Minibinder variants against a gammaproteobacterial cytochrome c

The target was a cytochrome c from Gammaproteobacteria, and the sequence used may represent one domain of the protein. The binding site was a mostly helical surface in its C-terminal half, with a mix of hydrophobic and charged side chains.

Target sequence: MRKYQRFGIIALTCFIASCTSLHATDQDIEREQHAQVKQHSKGLNLDASLRQLLREEMQAIQTGMMSLIPAIASGDWDKVASIGKQMQGSYIMKQKLTAEQRHALHGSLPAEFIKRDQAFHQDAGMLAHAAEMGHPDIVNFYLYKLTTACVECHTEFAAQRFPNLVLKQESAHHH

Starting 78-residue minibinder: GLADRGGRPPTPAEKEELKAFMKRFLEDLLDMEVQKLEDDAETGETDDTPEERARKARAAARQYDRDQAKFEEFVDAQ

The predicted pose of the binder on its target:
């Protein structure tokens, strides 16, 4: 008999704001780059306390992502699975917030942000499952999906913090 | 097996084995997800209707079909 198990838990992902200097050759180029970033960004409208909580969650996720590399490279599948489960369950949003705080944070986020957040946490769980079976090709695939999710979510909601995600890169042939 | 490659790129036959294994991996996880949906409804841990459970199961299946397709692209790029 075939039976299914489904993960329907909503989880939230934090962004860490980082200001990067714009490289400007003249004011027209800098203004065009700023407009391009602003046009691309949807932004998040969070009050200061919710923004701080989001930043702390992003820092914890960053630590988890950084820890994955040596664990995968050494075949420490138990550690890889543990990190994946921690990221699946969120570090701060599920474990340190009151129900009221979680409700306020969820109500302050765009639906597309919540969708991307759910997908990220599900993929972290899939990485943990692949690690439990000791299959490095599948673990690497979900690592690829996790890093891609970071880039896509930051491009949509944090382009002002990470402007290089939306700006055209200059050719290496410039002199 | 697949774990015996020692880090070298997979042969064409090994690529097909990886794709087949990924398919079984995803099918087994989908079976577990559907079972959890049914168990949670039975114990009252969720108030999902049968229609909501069916919708969630179909969404998971579609996501796993997308994962399989992307994994095949990922493997073929090796």

All structures and outcomes here were computed, and none was checked by experiment. Each mutant was compared with the parent sequence, the best design up to that point. Mutations are always in the binder, and residues numbered above 100 always belong to the target.

At the start, the binder met the target through loop residue R5, through L18, F21, M22, F25 and L29 on helix 1, and through Y64, D67, K70, F71 and F74 on helix 2.

D67->F replaced a helix 2 aspartate that formed a salt bridge with target K145, lay against and hydrogen-bonded to Y142, and sat near the like-charged D123. The mutant scored far below the parent sequence and could not be placed reliably on the target. Phenylalanine can make neither polar bond, which probably contributed.

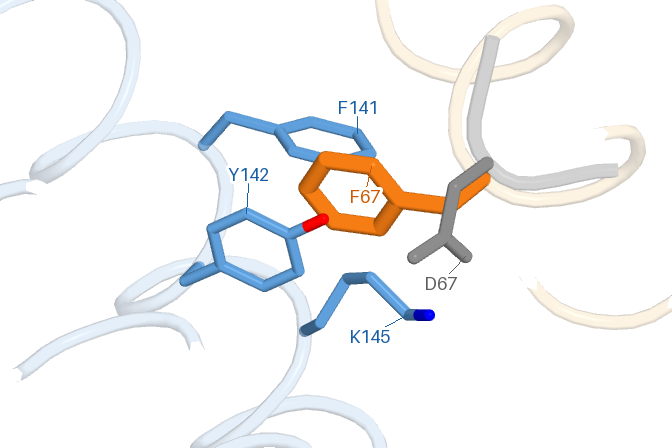
D67->F overlaid on the parent's pose near target F141, Y142 and K145, with the old side chain gray, the new one orange and target residues blue. The close-ups each come from a single predicted structure, whose polar contacts are dashed; the discussion ignores those that don't recur across predictions.

M22->Y + L37->Q changed a helix 1 methionine nestled against target I138, F141 and Y142, along with a leucine that had no consistent partner. The pair came out behind in the prediction, with an uncertain binding mode. A rigid ring may have fitted poorly in the methionine's space, though the two mutations were not separated.

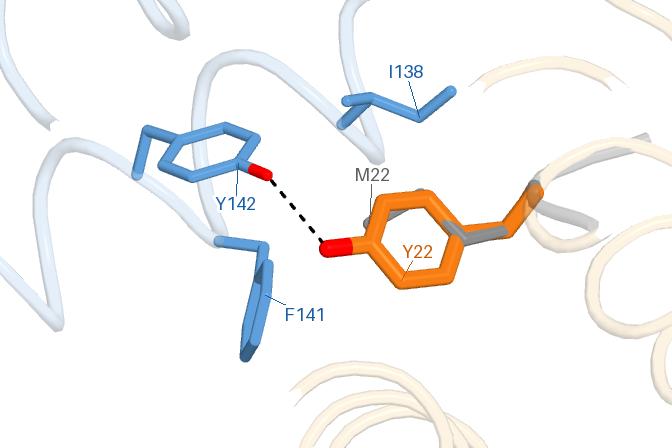
M22->Y with target I138, F141 and Y142.

F71->R put arginine in place of a helix 2 ring that rested on target I138 and F141. It was predicted to bind far more weakly. No dependable pose emerged, but burying a charge against those hydrophobic side chains was a likely cost.

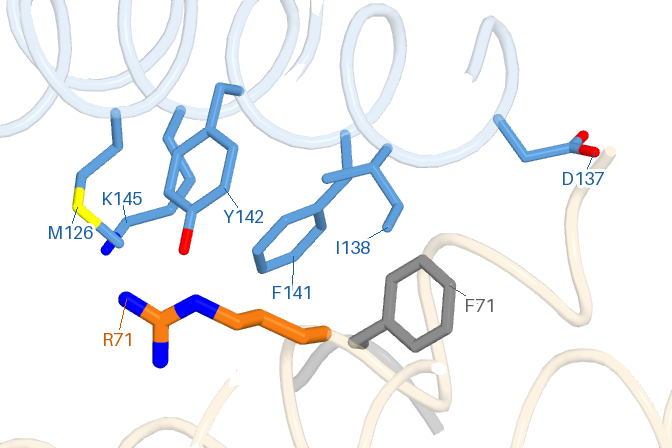
F71->R overlaid on the parent's pose, with target M126, D137, I138, F141, Y142 and K145.

D67->N exchanged the aspartate that bonded to target Y142 and K145 for its neutral amide. This mutant underperformed in silico, and its placement was unclear. Asparagine keeps roughly the same shape, so the attraction to K145 probably mattered more than any repulsion from D123.

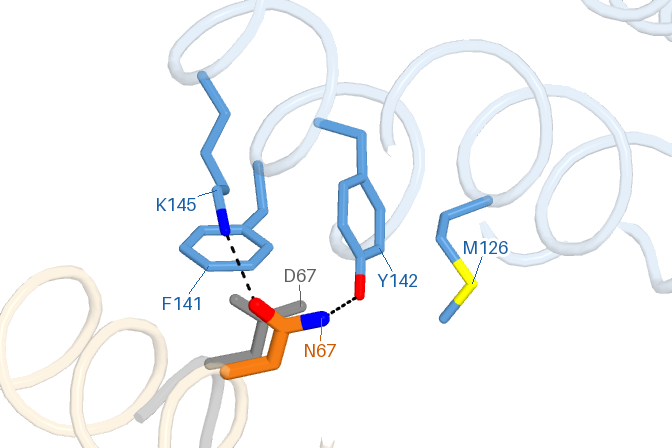
D67->N with target M126, F141, Y142 and K145.

L37->V + A60->Y altered a residue on each helix, neither in regular contact with the target. The prediction was essentially unchanged, and the parent was kept. Both new side chains also stayed clear of the interface, which presumably explained the tolerance.

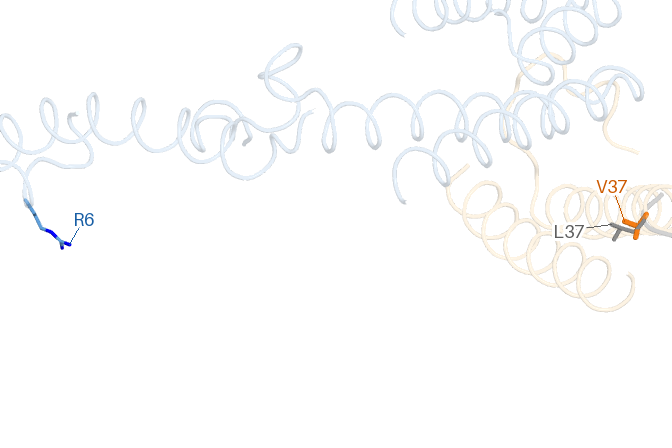
L37->V with target R6.

V34->E introduced an acid at a helix 1 position with no lasting target contact. It scored level with the parent sequence and was not adopted. The glutamate found no stable partner either.

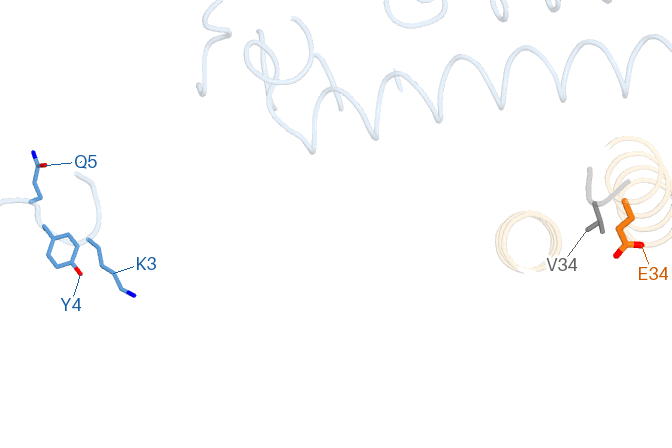
V34->E with target K3, Y4 and Q5.

M22->L swapped the methionine lying on target I138, F141 and Y142 for another aliphatic residue. The mutant fell far behind in the prediction and gave no trustworthy pose. Leucine is shorter and branched, so hydrophobicity alone apparently could not replace methionine's reach and flexibility.

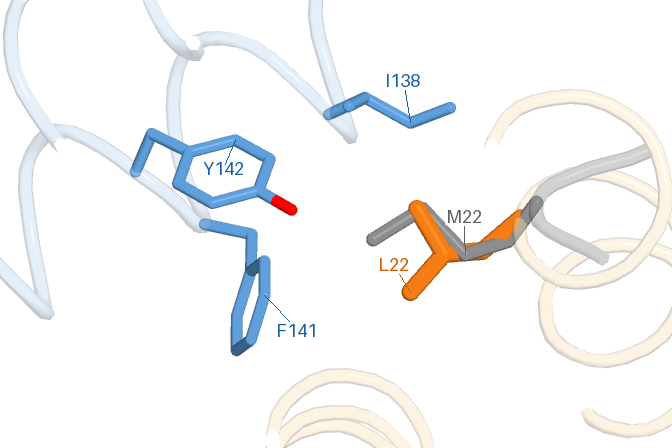
M22->L with target I138, F141 and Y142.

Q35->K + K70->E changed a helix 1 glutamine outside the interface and reversed the charge of a helix 2 lysine that leaned on target F141. The pair was predicted to bind more tightly and became the parent sequence. E70 kept the F141 contact and added a salt bridge to target K145, while K35 remained unengaged. An acid facing that lysine was the likelier source of the gain, but neither mutation was tried alone.

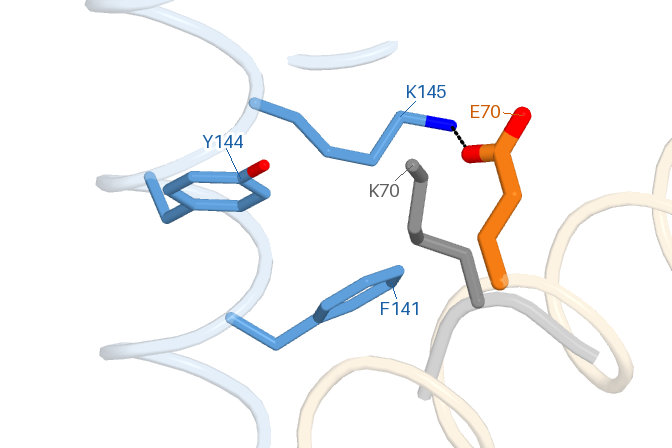
K70->E with target F141, Y144 and K145.

L29->E replaced a helix 1 leucine that touched target M126 and H129. It came out ahead in the prediction and was carried forward. The glutamate preserved both contacts and hydrogen-bonded to H129, suggesting that its carbon stem supplied packing while its tip satisfied the histidine. Elsewhere, binder L2 gained a backbone hydrogen bond to target D137, and binder F25 lost touch with M133.

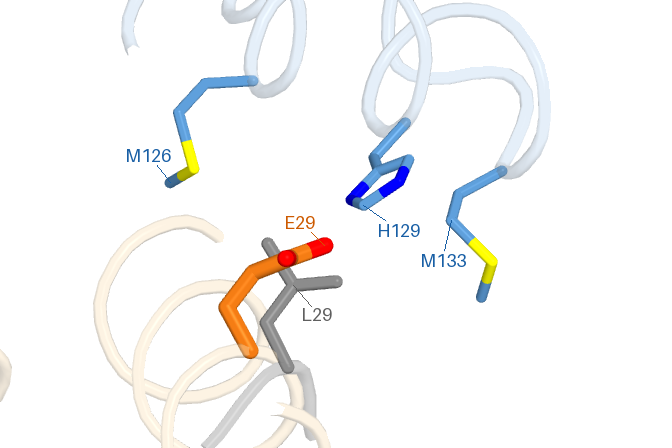
L29->E with target M126, H129 and M133.

F25->Y added a hydroxyl to a helix 1 ring surrounded by target M126, H129, A130, H135 and I138. The result was far below the parent in silico, with no well-defined complex. Such an enclosed position may have offered the hydroxyl neither room nor a bonding partner.

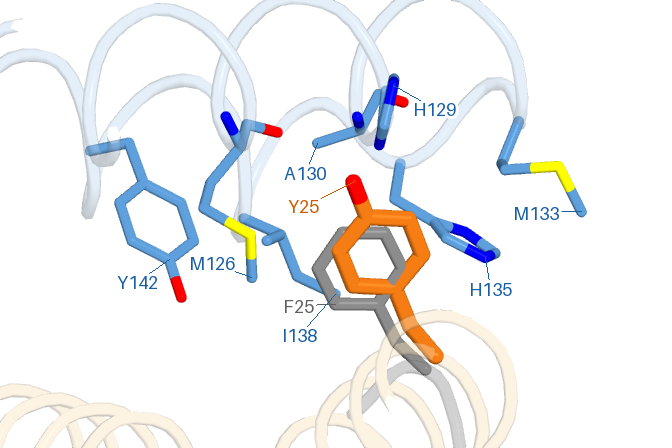
F25->Y overlaid on the parent's pose, with target M126, H129, A130, M133, H135, I138 and Y142.

F71->I substituted a branched aliphatic side chain for the ring on target I138 and F141. Predicted binding was much weaker, and the pose was unreliable. Taken with the arginine mutant, this suggested a need for the ring's size and flat face as well as its hydrophobicity.

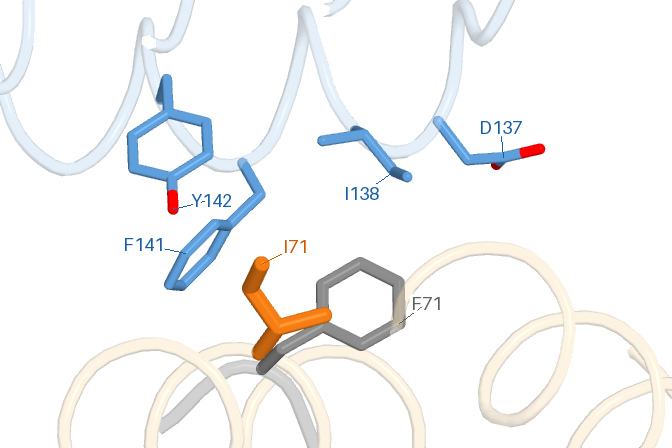
F71->I overlaid on the parent's pose, with target D137, I138, F141 and Y142.

F21->L shrank a helix 1 residue that had touched target H135 and I138 at the start but held no steady contact in the current parent. The mutant outperformed that parent in silico and replaced it. Leucine settled against H135 and I138, perhaps because a smaller side chain fitted there more easily. The backbone hydrogen bond between binder L2 and D137 disappeared.

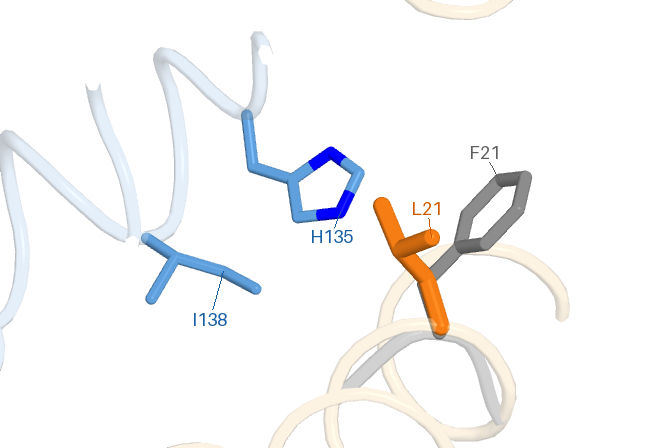
F21->L with target H135 and I138.

F71->I was then made in the parent carrying L21, where the ring still lay on target I138 and F141. It again scored far below the parent sequence. This time the modelled contacts showed isoleucine reaching only F141, while binder R5 lost its salt bridge to D137 and binder F74 came off F141. The ring therefore seemed to help seat other parts of the interface.

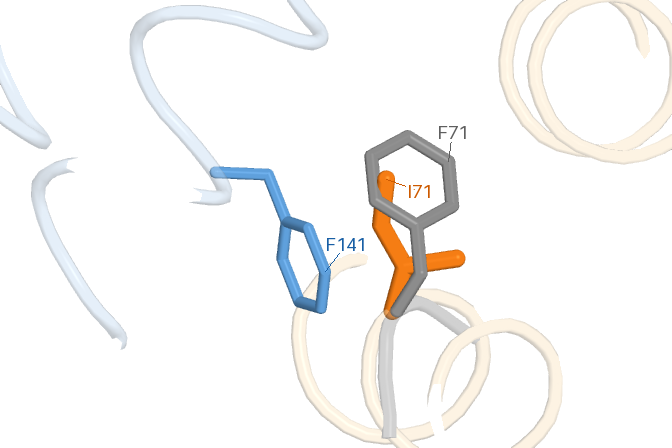
F71->I with target F141, the parent binder overlaid on the mutant's pose.

F74->M replaced a helix 2 ring in contact with target N140, F141 and Y144. It made no clear difference to the prediction and was not kept. Methionine held F141 and Y144 but not N140. Binder Y64 gained a hydrogen bond to Q122 and binder D67 reached F141, while binder F25 left H135, so gains and losses may have cancelled.

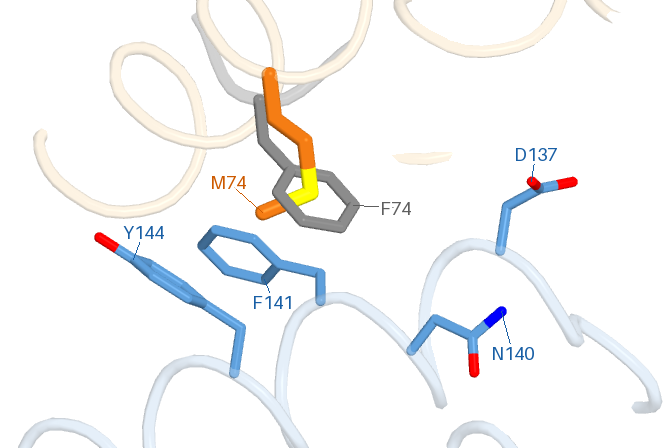
F74->M with target D137, N140, F141 and Y144.

L18->K + M22->L changed the helix 1 leucine beside target D137 and the methionine on I138, F141 and Y142. The combination underperformed by a wide margin in silico. K18 formed a salt bridge with D137, but binder R5 lost its own, and L22 touched only I138. Binder F25 and F71 lost H135 and I138, respectively. New contacts from binder D67 to F141 and K145, and a hydrogen bond from E70 to Y144, did not compensate. Given its earlier result alone, M22->L was the probable cause, leaving the effect of K18 unknown.

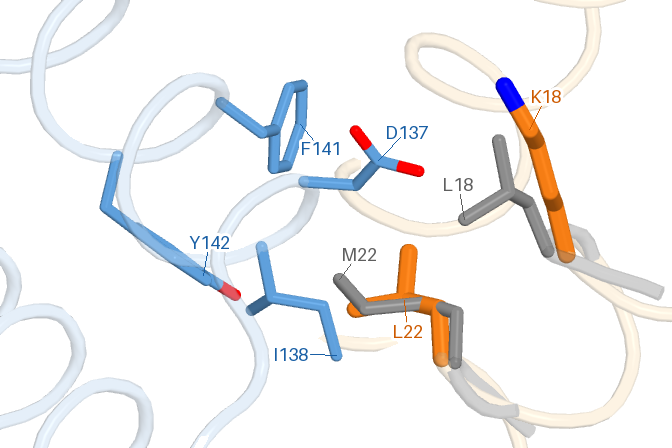
L18->K + M22->L with target D137, I138, F141 and Y142.

M22->H placed a small polar ring where methionine met target I138, F141 and Y142. It was predicted to bind more weakly. Histidine lay against I138 and F141 and hydrogen-bonded to Y142, but binder D67 lost both its bond and its packing with that tyrosine, and binder F25 slipped off H135. The new hydrogen bond appeared to come at the expense of an existing one.

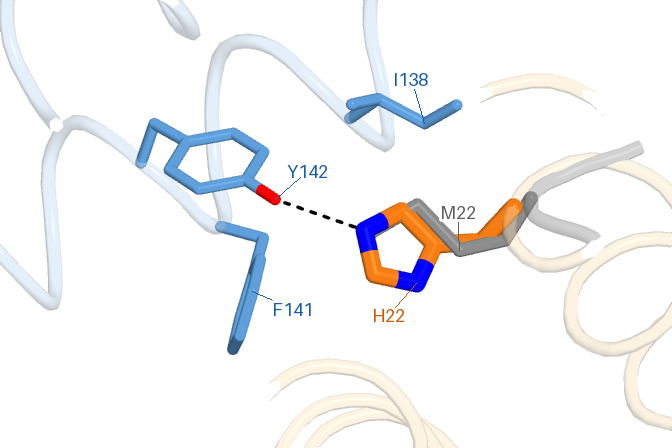
M22->H with target I138, F141 and Y142.

R5->Y replaced the loop arginine that paired with target D137. The mutant came out behind in the prediction. Tyrosine made no persistent contact, and binder L21 lost I138. The missing salt bridge was the simplest explanation.

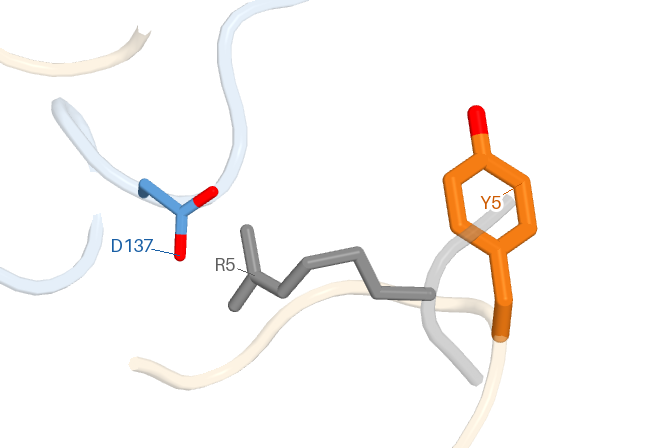
R5->Y with target D137.

F74->W enlarged the ring lying on target N140, F141 and Y144. It roughly tied with the parent sequence in silico, and the parent stayed. Tryptophan kept the same partners, while binder L2 gained contact with P136 and a backbone hydrogen bond to D137. The contacts did not explain why these additions brought no benefit.

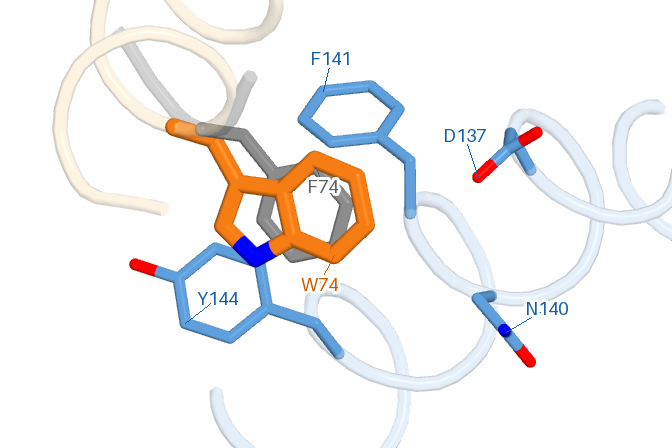
F74->W with target D137, N140, F141 and Y144.

The best design overall carried F21->L + L29->E + Q35->K + K70->E. It scored far above the starting design, and its interface was predicted with confidence.

Final sequence: GLADRGGRPPTPAEKEELKALMKRFLEDELDMEVKKLEDDAETGETDDTPEERARKARAAARQYDRDQAEFEEFVDAQ

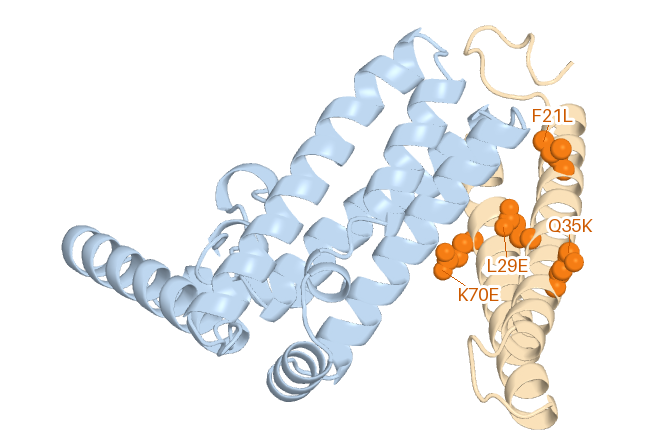
The whole final complex, with the target pale blue, the binder pale orange and side chains that differ from the start as orange spheres.

The predictions favored a closely fitted hydrophobic core around target I138 and F141, built from a flexible methionine at binder position 22 and phenylalanines at 25 and 71. Beside it, leucine was preferred to phenylalanine at 21, while position 74 accepted phenylalanine, methionine or tryptophan about equally. Around the core, they favored polar side chains matched to the target: arginine at 5 for D137, glutamate at 29 for H129, aspartate at 67 for Y142 and K145, and probably glutamate at 70 for K145. Mutations confined to positions 34, 37 and 60, outside the interface, offered nothing. The changes to avoid were leucine, histidine and probably tyrosine at 22, a hydroxyl on the ring at 25, loss of the ring at 71, and loss of the charge at 5 or 67.